Engineer: The target is a DNA-binding helix-turn-helix protein from Alphaproteobacteria: MNAAQCRMARAALQLGVRELAALASVSPTTITRLERGEPLYDRTVTAIRAALEEAGVIFVDENGEGPGVRLRKG

The starting binder is a nanobody, numbered sequentially along its chain: QVQLVESGGGLVQAGGSLRLSCAASGSTSSIREMGWYRQAPGKERELVAAILLRLGGTYYADSVKGRFTISRDNAKNTVYLQMNSLKPEDTAVYYCAARGLGGGYNYWGQGTQVTVSS

Co-folded model of the target and the binder:
Amino acid sequence: MNAAQCRMARAALQLGVRELAALASVSPTTITRLERGEPLYDRTVTAIRAALEEAGVIFVDENGEGPGVRLRKG
Amino acid sequence: QVQLVESGGGLVQAGGSLRLSCAASGSTSSIREMGWYRQAPGKERELVAAILLRLGGTYYADSVKGRFTISRDNAKNTVYLQMNSLKPEDTAVYYCAARGLGGGYNYWGQGTQVTVSS
Repeated sequence: MNAAQCRMARAALQLGVRELAALASVSPTTITRLERGEPLYDRTVTAIRAALEEAGVIFVDENGEGPGVRLRKG
Repeated sequence: QVQLVESGGGLVQAGGSLRLSCAASGSTSSIREMGWYRQAPGKERELVAAILLRLGGTYYADSVKGRFTISRDNAKNTVYLQMNSLKPEDTAVYYCAARGLGGGYNYWGQGTQVTVSS
């Protein structure tokens, strides 16, 4: 999961930075740093990704096209 | 379809406690996150607390941190809001909401009134 995918996921879920940070048990600054493309520990990125996935996002790996997201269909 | 039914509202003195419940029924396997919103007269609806049903991550509005606790009973498809140290400014209609299709809160309960008297 990269910076662009995190922004796409938050927009799709209508989640603010502070809401996502709390749900993932990280600081709001951690979300901001991720979305600026700053390096984070792998476990931190995994926690943020897991919260977004549970909230209803599917992350799409690069496969002929660039990486992206889509919404879980219920 | 998902139906949400709130209960537990009422009149309470300042400093008192209430526990709200929200029971989900229908296609509940699709629900991943639930939360509580409140709306006081003349104000916009605000998110008070939310919980990820499997991971257990929680969110609280600054105005309720340390006083309110959201929890879940996944066996009963129910979330709870324990409200302690209630203040008159907590007076509002409290709505249960769940995240579904479209990425937003798509399922809403009817609301339950909480009135905190001085």

Analyst: Every structure here, and every gain or loss in binding, is computed rather than measured.

Engineer: How would L52N/G57N change the binder's engagement with the target?

Analyst: It is predicted to weaken engagement greatly. In the binder's CDR2, L52 rests against target L23, A51 and E54, while G57 grazes target L23. The mutant has no reliable bound pose. A polar amide probably suits that largely nonpolar helical patch less than leucine does, though either replacement could be responsible.

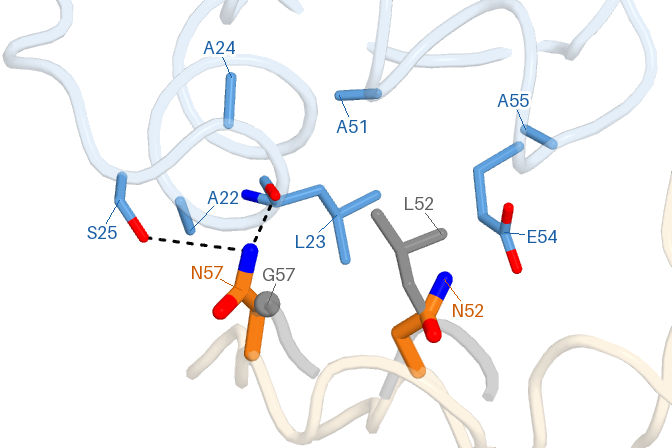
Binder L52N/G57N near target L23, A51 and E54, with old side chains gray, new ones orange and target residues blue. Dashes in these pictures mark polar contacts in a single prediction; only those that persist from model to model count as bonds in the text.

Engineer: Is the starting binder improved by R32W/T58Y?

Analyst: It appears not; predicted binding is far worse. Binder R32, in CDR1, lies against target E54, and binder T58 only brushes target A22 and L23. With both aromatic rings present, the complex cannot be placed with confidence. Losing a positive charge beside the glutamate may matter, as may the added bulk.

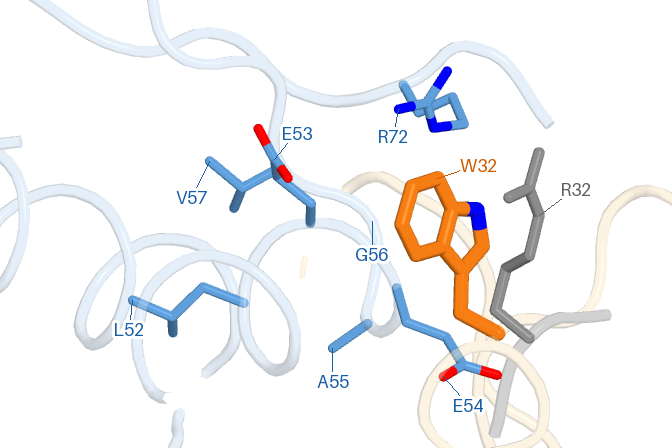
Binder R32W, laid onto the earlier design's pose, near target E54, A55 and R72.

Engineer: Which direction does affinity move with E33V/R54G?

Analyst: Upward, by prediction, so this mutant becomes the running best. Binder E33 hardly reaches target L23 and A55, whereas V33 settles against A55. Binder G54 gives up the arginine's packing against target E54 but keeps the backbone hydrogen bond to it. Elsewhere, binder R32 gains a salt bridge to target E54 and is no longer close to the like charge of target R72. Binder L53 loses its backbone hydrogen bond to target E54, and binder R99 its contact with target A55. Better nonpolar fit and charge pairing plausibly outweigh those losses, but neither replacement can be credited alone.

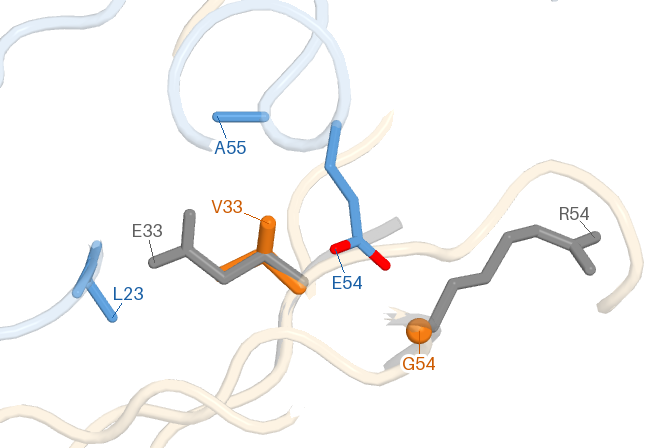
Binder E33V/R54G with target L23, E54 and A55.

Engineer: Predict the effect on complex formation of adding G57Y.

Analyst: Complex formation is predicted to be strongly disfavoured. The binder's glycine sits at the edge of target L23, and with tyrosine no convincing pose emerges. There may be too little room for a ring, or CDR2 may need a backbone shape that glycine adopts most easily.

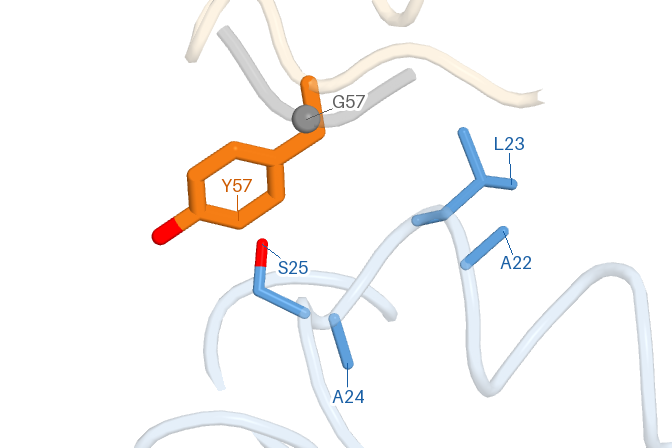
Binder G57Y beside target A22, L23, A24 and S25.

Engineer: How would T28I affect engagement?

Analyst: Predicted engagement is about the same, and the replacement is not kept. Neither threonine nor isoleucine at this CDR1 position makes lasting contact with the target. A salt bridge appears between binder R99 and target E19, without evident benefit.

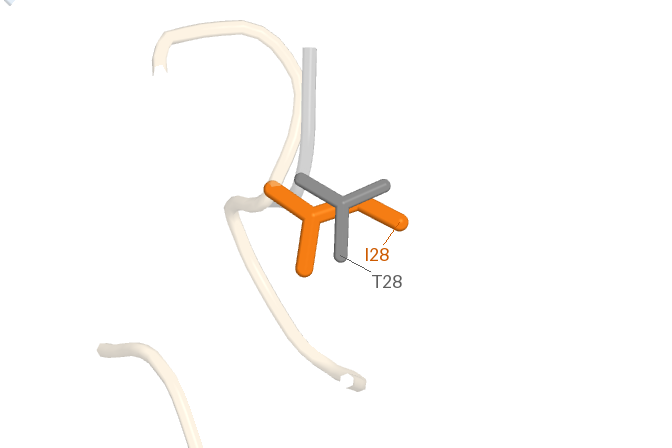
Binder T28I, with no target residue near enough to be drawn.

Engineer: Does R32S/L52E improve the binder?

Analyst: Apparently not; modelled binding worsens sharply. Serine cannot reproduce binder R32's salt bridge to target E54, and replacing binder L52 puts a negative charge beside that same glutamate and the nonpolar target L23 and A51. Either could explain why the mutant finds no dependable docking position.

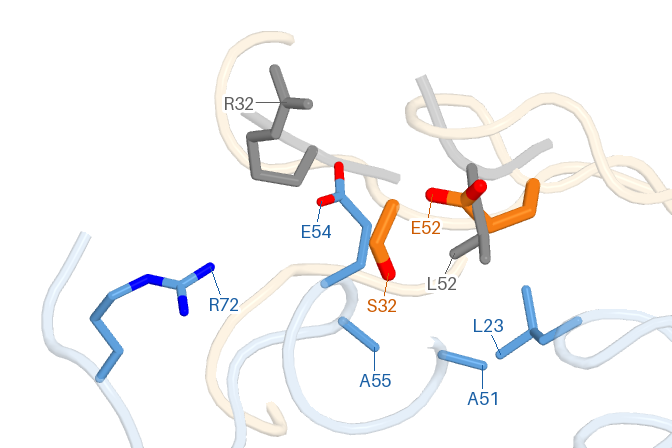
Binder R32S/L52E near target L23, A51, E54 and R72.

Engineer: Which way does affinity go with L53F/G103F?

Analyst: Steeply downward, in the prediction. Binder residue 53 only skims target E54, as leucine or as phenylalanine. In CDR3, G103 lightly meets target A12, L13, Q14 and L71, while F103 presses against A12 and Q14. Binder L52 also loses contact with target E54. The added packing does not yield a better design, and the contacts leave unclear which ring does the harm.

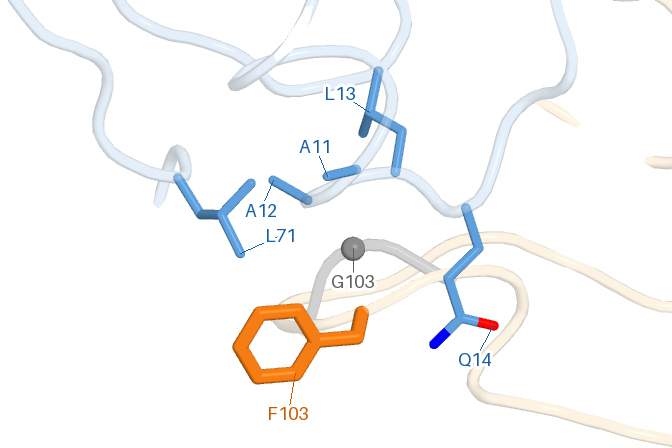
Binder G103F near target A12, L13, Q14 and L71.

Engineer: What do you predict for complex formation with G103S?

Analyst: It is predicted to be disfavoured. Serine makes firmer contact with target Q14 than glycine does, but binder R32 loses its salt bridge to target E54 and again lies near target R72. A side chain at binder position 103 may shift the binder enough to spoil charge pairing elsewhere.

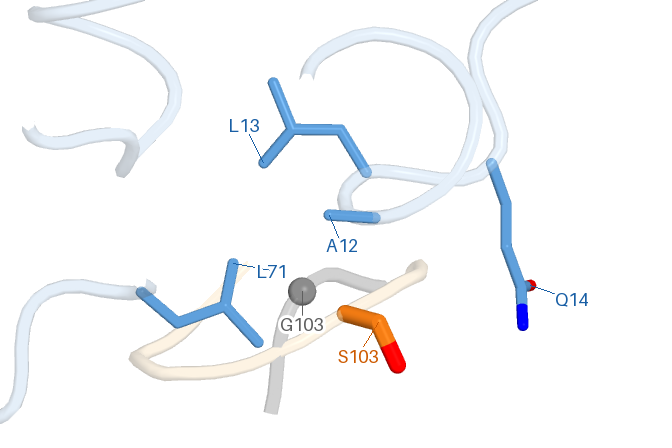
Binder G103S with target A12, L13, Q14 and L71.

Engineer: What would L53Y do to engagement?

Analyst: It is expected to weaken it severely. Binder L53 has only glancing contact with target E54, yet tyrosine leaves the binding pose uncertain. That contact does not explain so large a loss. Together with the mutant containing L53F, it suggests that an aromatic ring here disturbs CDR2.

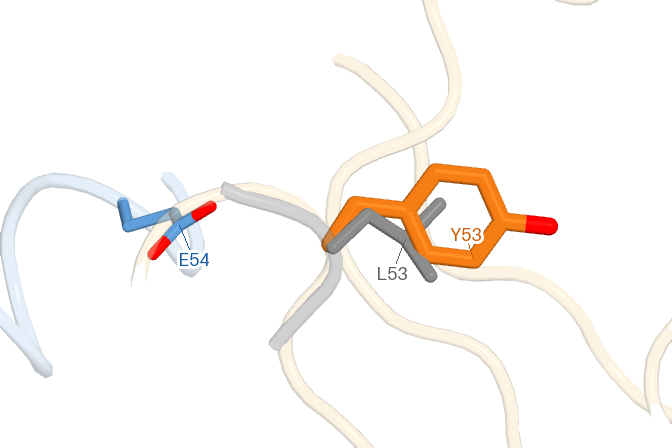
Binder L53Y beside target E54.

Engineer: Is the binder better with L52M?

Analyst: It appears not; computed binding is much worse. Methionine reaches the same target residues as leucine: L23, A51 and E54. Around it, binder V33 loses target A55 and binder Y59 loses target L23, while binder L101 gains contact with target R72 and binder Y105 a hydrogen bond to target E19. Leucine's branched shape may support the neighbouring nonpolar contacts in a way that the longer, flexible methionine cannot.

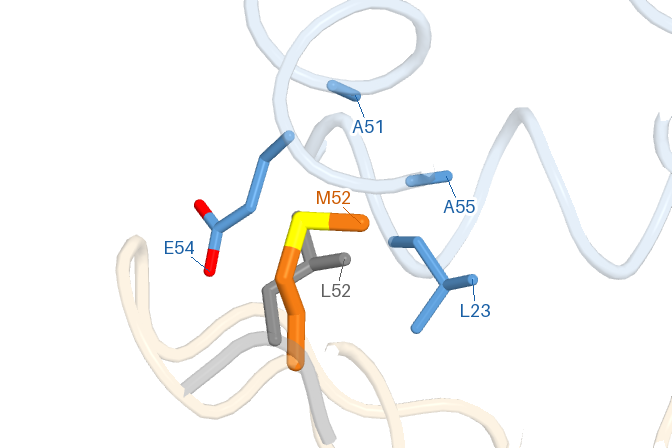
Binder L52M with target L23, A51, E54 and A55.

Engineer: Where does affinity move with L101Y/G104Q?

Analyst: Predicted affinity rises, and both replacements join E33V/R54G in the running best. Binder G104 only brushes target L13 and Q14, whereas Q104 lies against Q14 and hydrogen bonds to the backbone of target A12. Binder L101 rests on target K73, while Y101 makes only light contact with target R72, K73 and G74. Glutamine's amide is a good partner for exposed backbone and may explain the gain, but its effect is not separated from the tyrosine's.

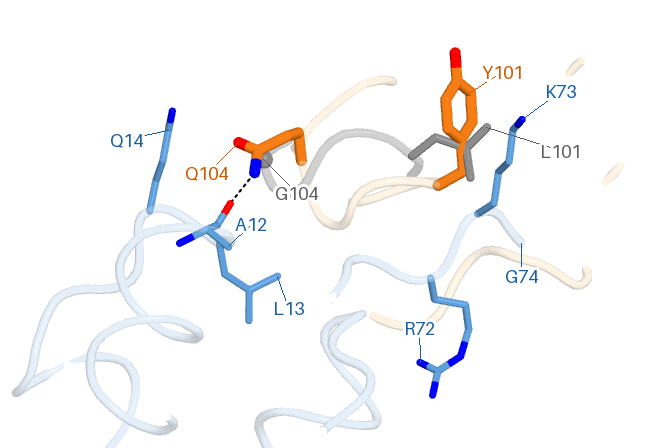
Binder L101Y/G104Q near target A12, Q14, R72, K73 and G74.

Engineer: Predict how L52F/T58L affects complex formation.

Analyst: It is predicted to be heavily disfavoured, with no trustworthy pose. Phenylalanine is nonpolar, but may be too broad for the place binder L52 occupies against target L23, A51 and E54. Binder T58 scarcely meets target A22 and L23, although replacing it could also contribute.

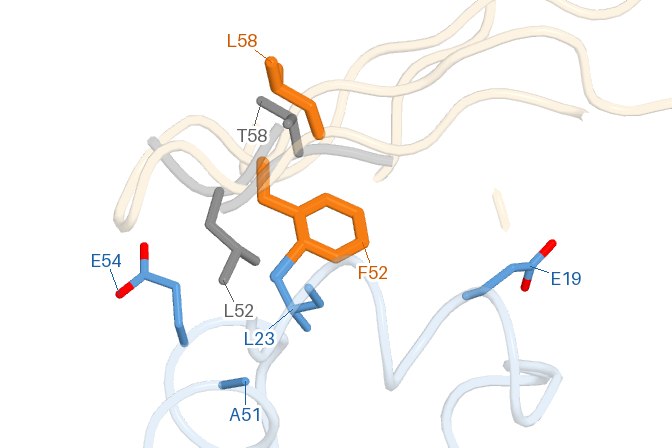
Binder L52F/T58L near target E19, L23, A51 and E54.

Engineer: How would G57S/T58R alter engagement?

Analyst: Modelled engagement becomes far weaker. Where binder G57 grazes target L23, S57 sits against it and hydrogen bonds to its backbone. Binder R58, like the threonine, hardly reaches target A22 and L23. These contacts do not account for the decline. A cost of losing glycine would fit the other mutants at position 57, but the arginine cannot be excluded.

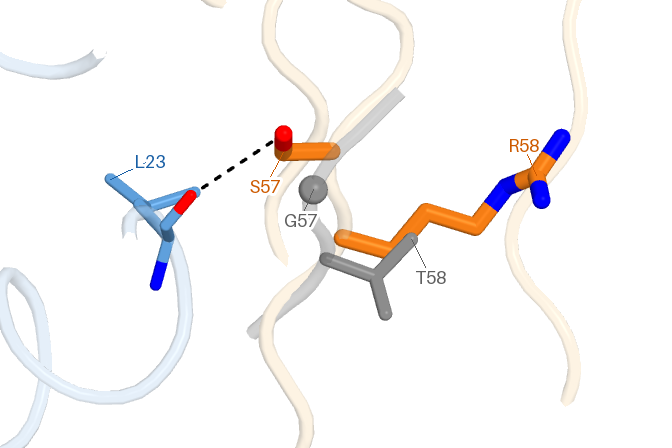
Binder G57S/T58R beside target L23.

Engineer: Does L52R/Y59R make a better binder?

Analyst: It seems not; predicted binding falls drastically. Binder Y59 spreads over target E19, A22 and L23, and binder L52 also covers L23. With arginines at both positions, no settled pose is found. Charged groups are probably poor substitutes around that target leucine, even with glutamates nearby.

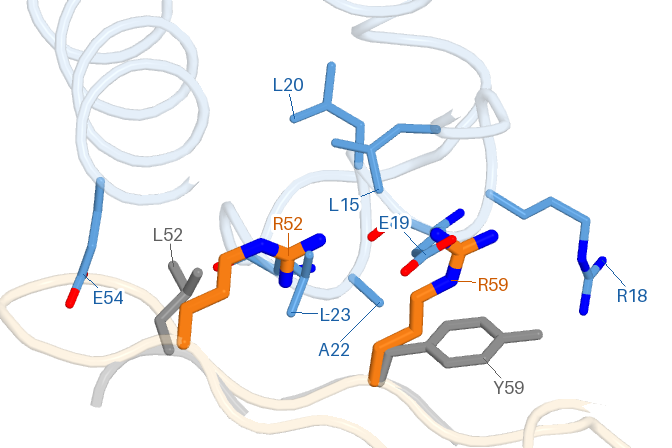
Binder L52R/Y59R, laid onto the earlier design's pose, near target E19, A22, L23 and E54.

Engineer: In which direction does Y59G/R99Q take affinity?

Analyst: Far downward, as computed, and the bound arrangement becomes uncertain. Glycine removes the binder ring that covers target E19, A22 and L23. In the running best, binder R99 hydrogen bonds to the backbone of target L13 and forms a salt bridge with target E19, which neutral glutamine cannot form. Either loss could be decisive.

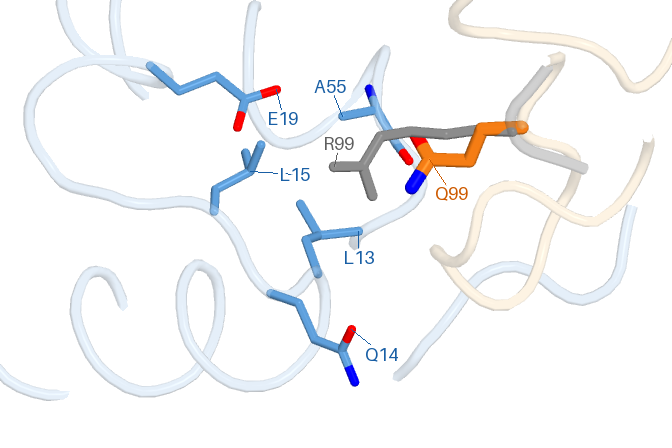
Binder R99Q, laid onto the earlier design's pose, near target L13, Q14 and E19.

Engineer: What is the outlook for complex formation with L52K?

Analyst: It is predicted to be strongly disfavoured. This replacement alone leaves the binder without a credible pose. Lysine might in principle pair with target E54, but burying its charge where leucine meets target L23 and A51 probably costs more than such pairing returns.

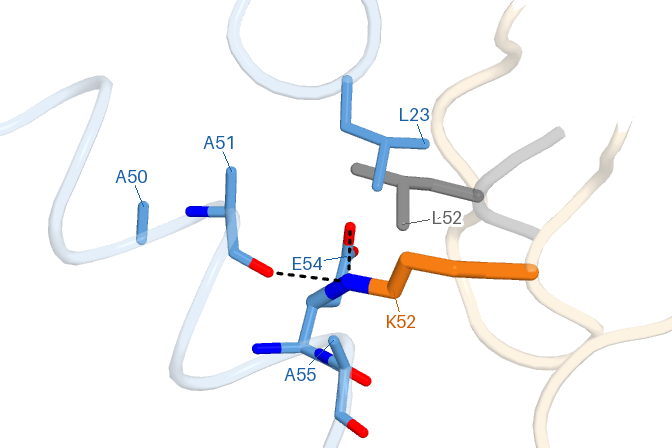
Binder L52K near target L23, A51 and E54.

Engineer: How would the binder's A50V change engagement?

Analyst: It is predicted to strengthen engagement, and it joins the running best. The binder's alanine, in CDR2, only just reaches target L23, while valine nestles against it. Binder L52 loses its contact with target E54, but the modest increase in nonpolar bulk seems to fill a gap beside the target leucine.

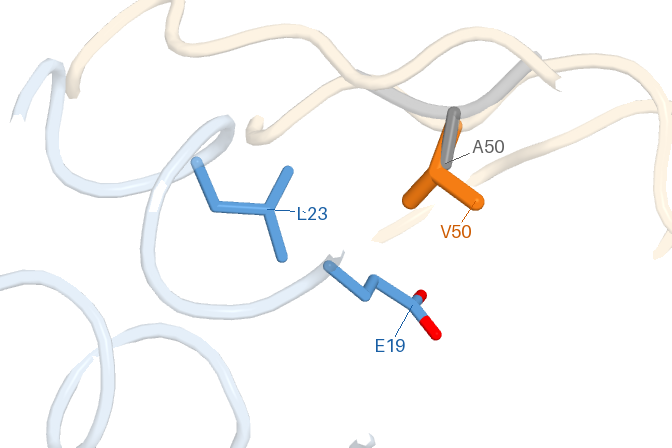
Binder A50V with target E19 and L23.

Engineer: Is that binder improved by V50W/Y59N?

Analyst: It appears not; expected binding is far poorer, and no pose is well supported. Binder V50 contacts target L23, and binder Y59 now spans target R18, E19, A22 and L23. Tryptophan may overfill the valine's space, and asparagine lacks the tyrosine's broad face, but their effects cannot be told apart.

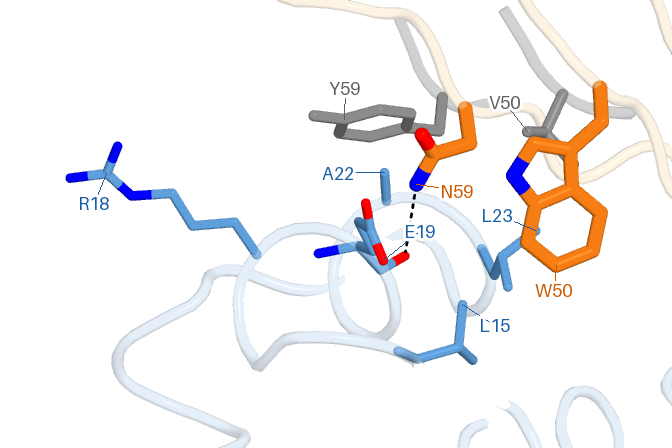
Binder V50W/Y59N near target R18, E19, A22 and L23.

Engineer: Which design is best overall?

Analyst: The one carrying E33V/A50V/R54G/L101Y/G104Q, which has a confidently modelled interface and is predicted to bind far better than the start: QVQLVESGGGLVQAGGSLRLSCAASGSTSSIRVMGWYRQAPGKERELVAVILLGLGGTYYADSVKGRFTISRDNAKNTVYLQMNSLKPEDTAVYYCAARGYGGQYNYWGQGTQVTVSS

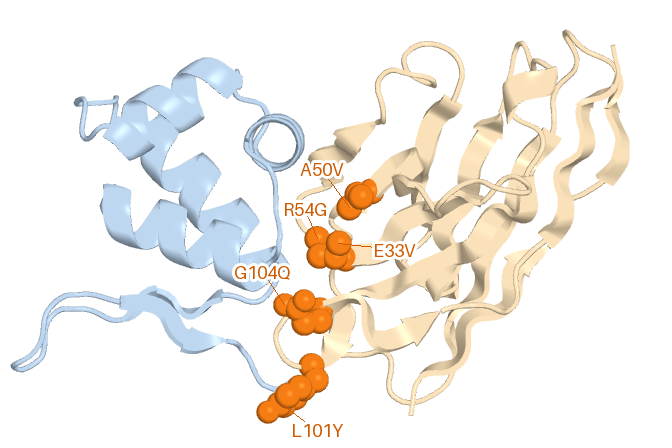
The whole final complex, with the target pale blue, the binder pale orange and side chains that differ from the start as orange spheres.

Engineer: What does this target want from a binder?

Analyst: The predictions favour closely fitted nonpolar side chains against its helices: binder V50 and L52 on target L23, with L52 also reaching target A51, and binder V33 on target A55. Binder Y59 lays an aromatic face across target R18, E19, A22 and L23. Target E54 takes a salt bridge from binder R32 and backbone hydrogen bonds from binder G54 and L55. Framework D62 pairs with target R18, though binder K65 brings a like charge close, and neither position is tested.

Along the target's loops, the predictions favour hydrogen bonds from CDR3 to the backbone: R99 to target L13, Q104 to target A12, and G102 to target R72. In the final complex, binder Y101 also rests against target K73.

They favour keeping leucine at binder position 52, where even methionine fares badly, and glycine at 57 and 103. They disfavour aromatic rings at 53 and, on the weaker evidence of paired replacements, tryptophan at 50 or the loss of R32, Y59 or R99. An added contact appears worthwhile mainly when it preserves the fit around target L23 and the charge pairing at target E54.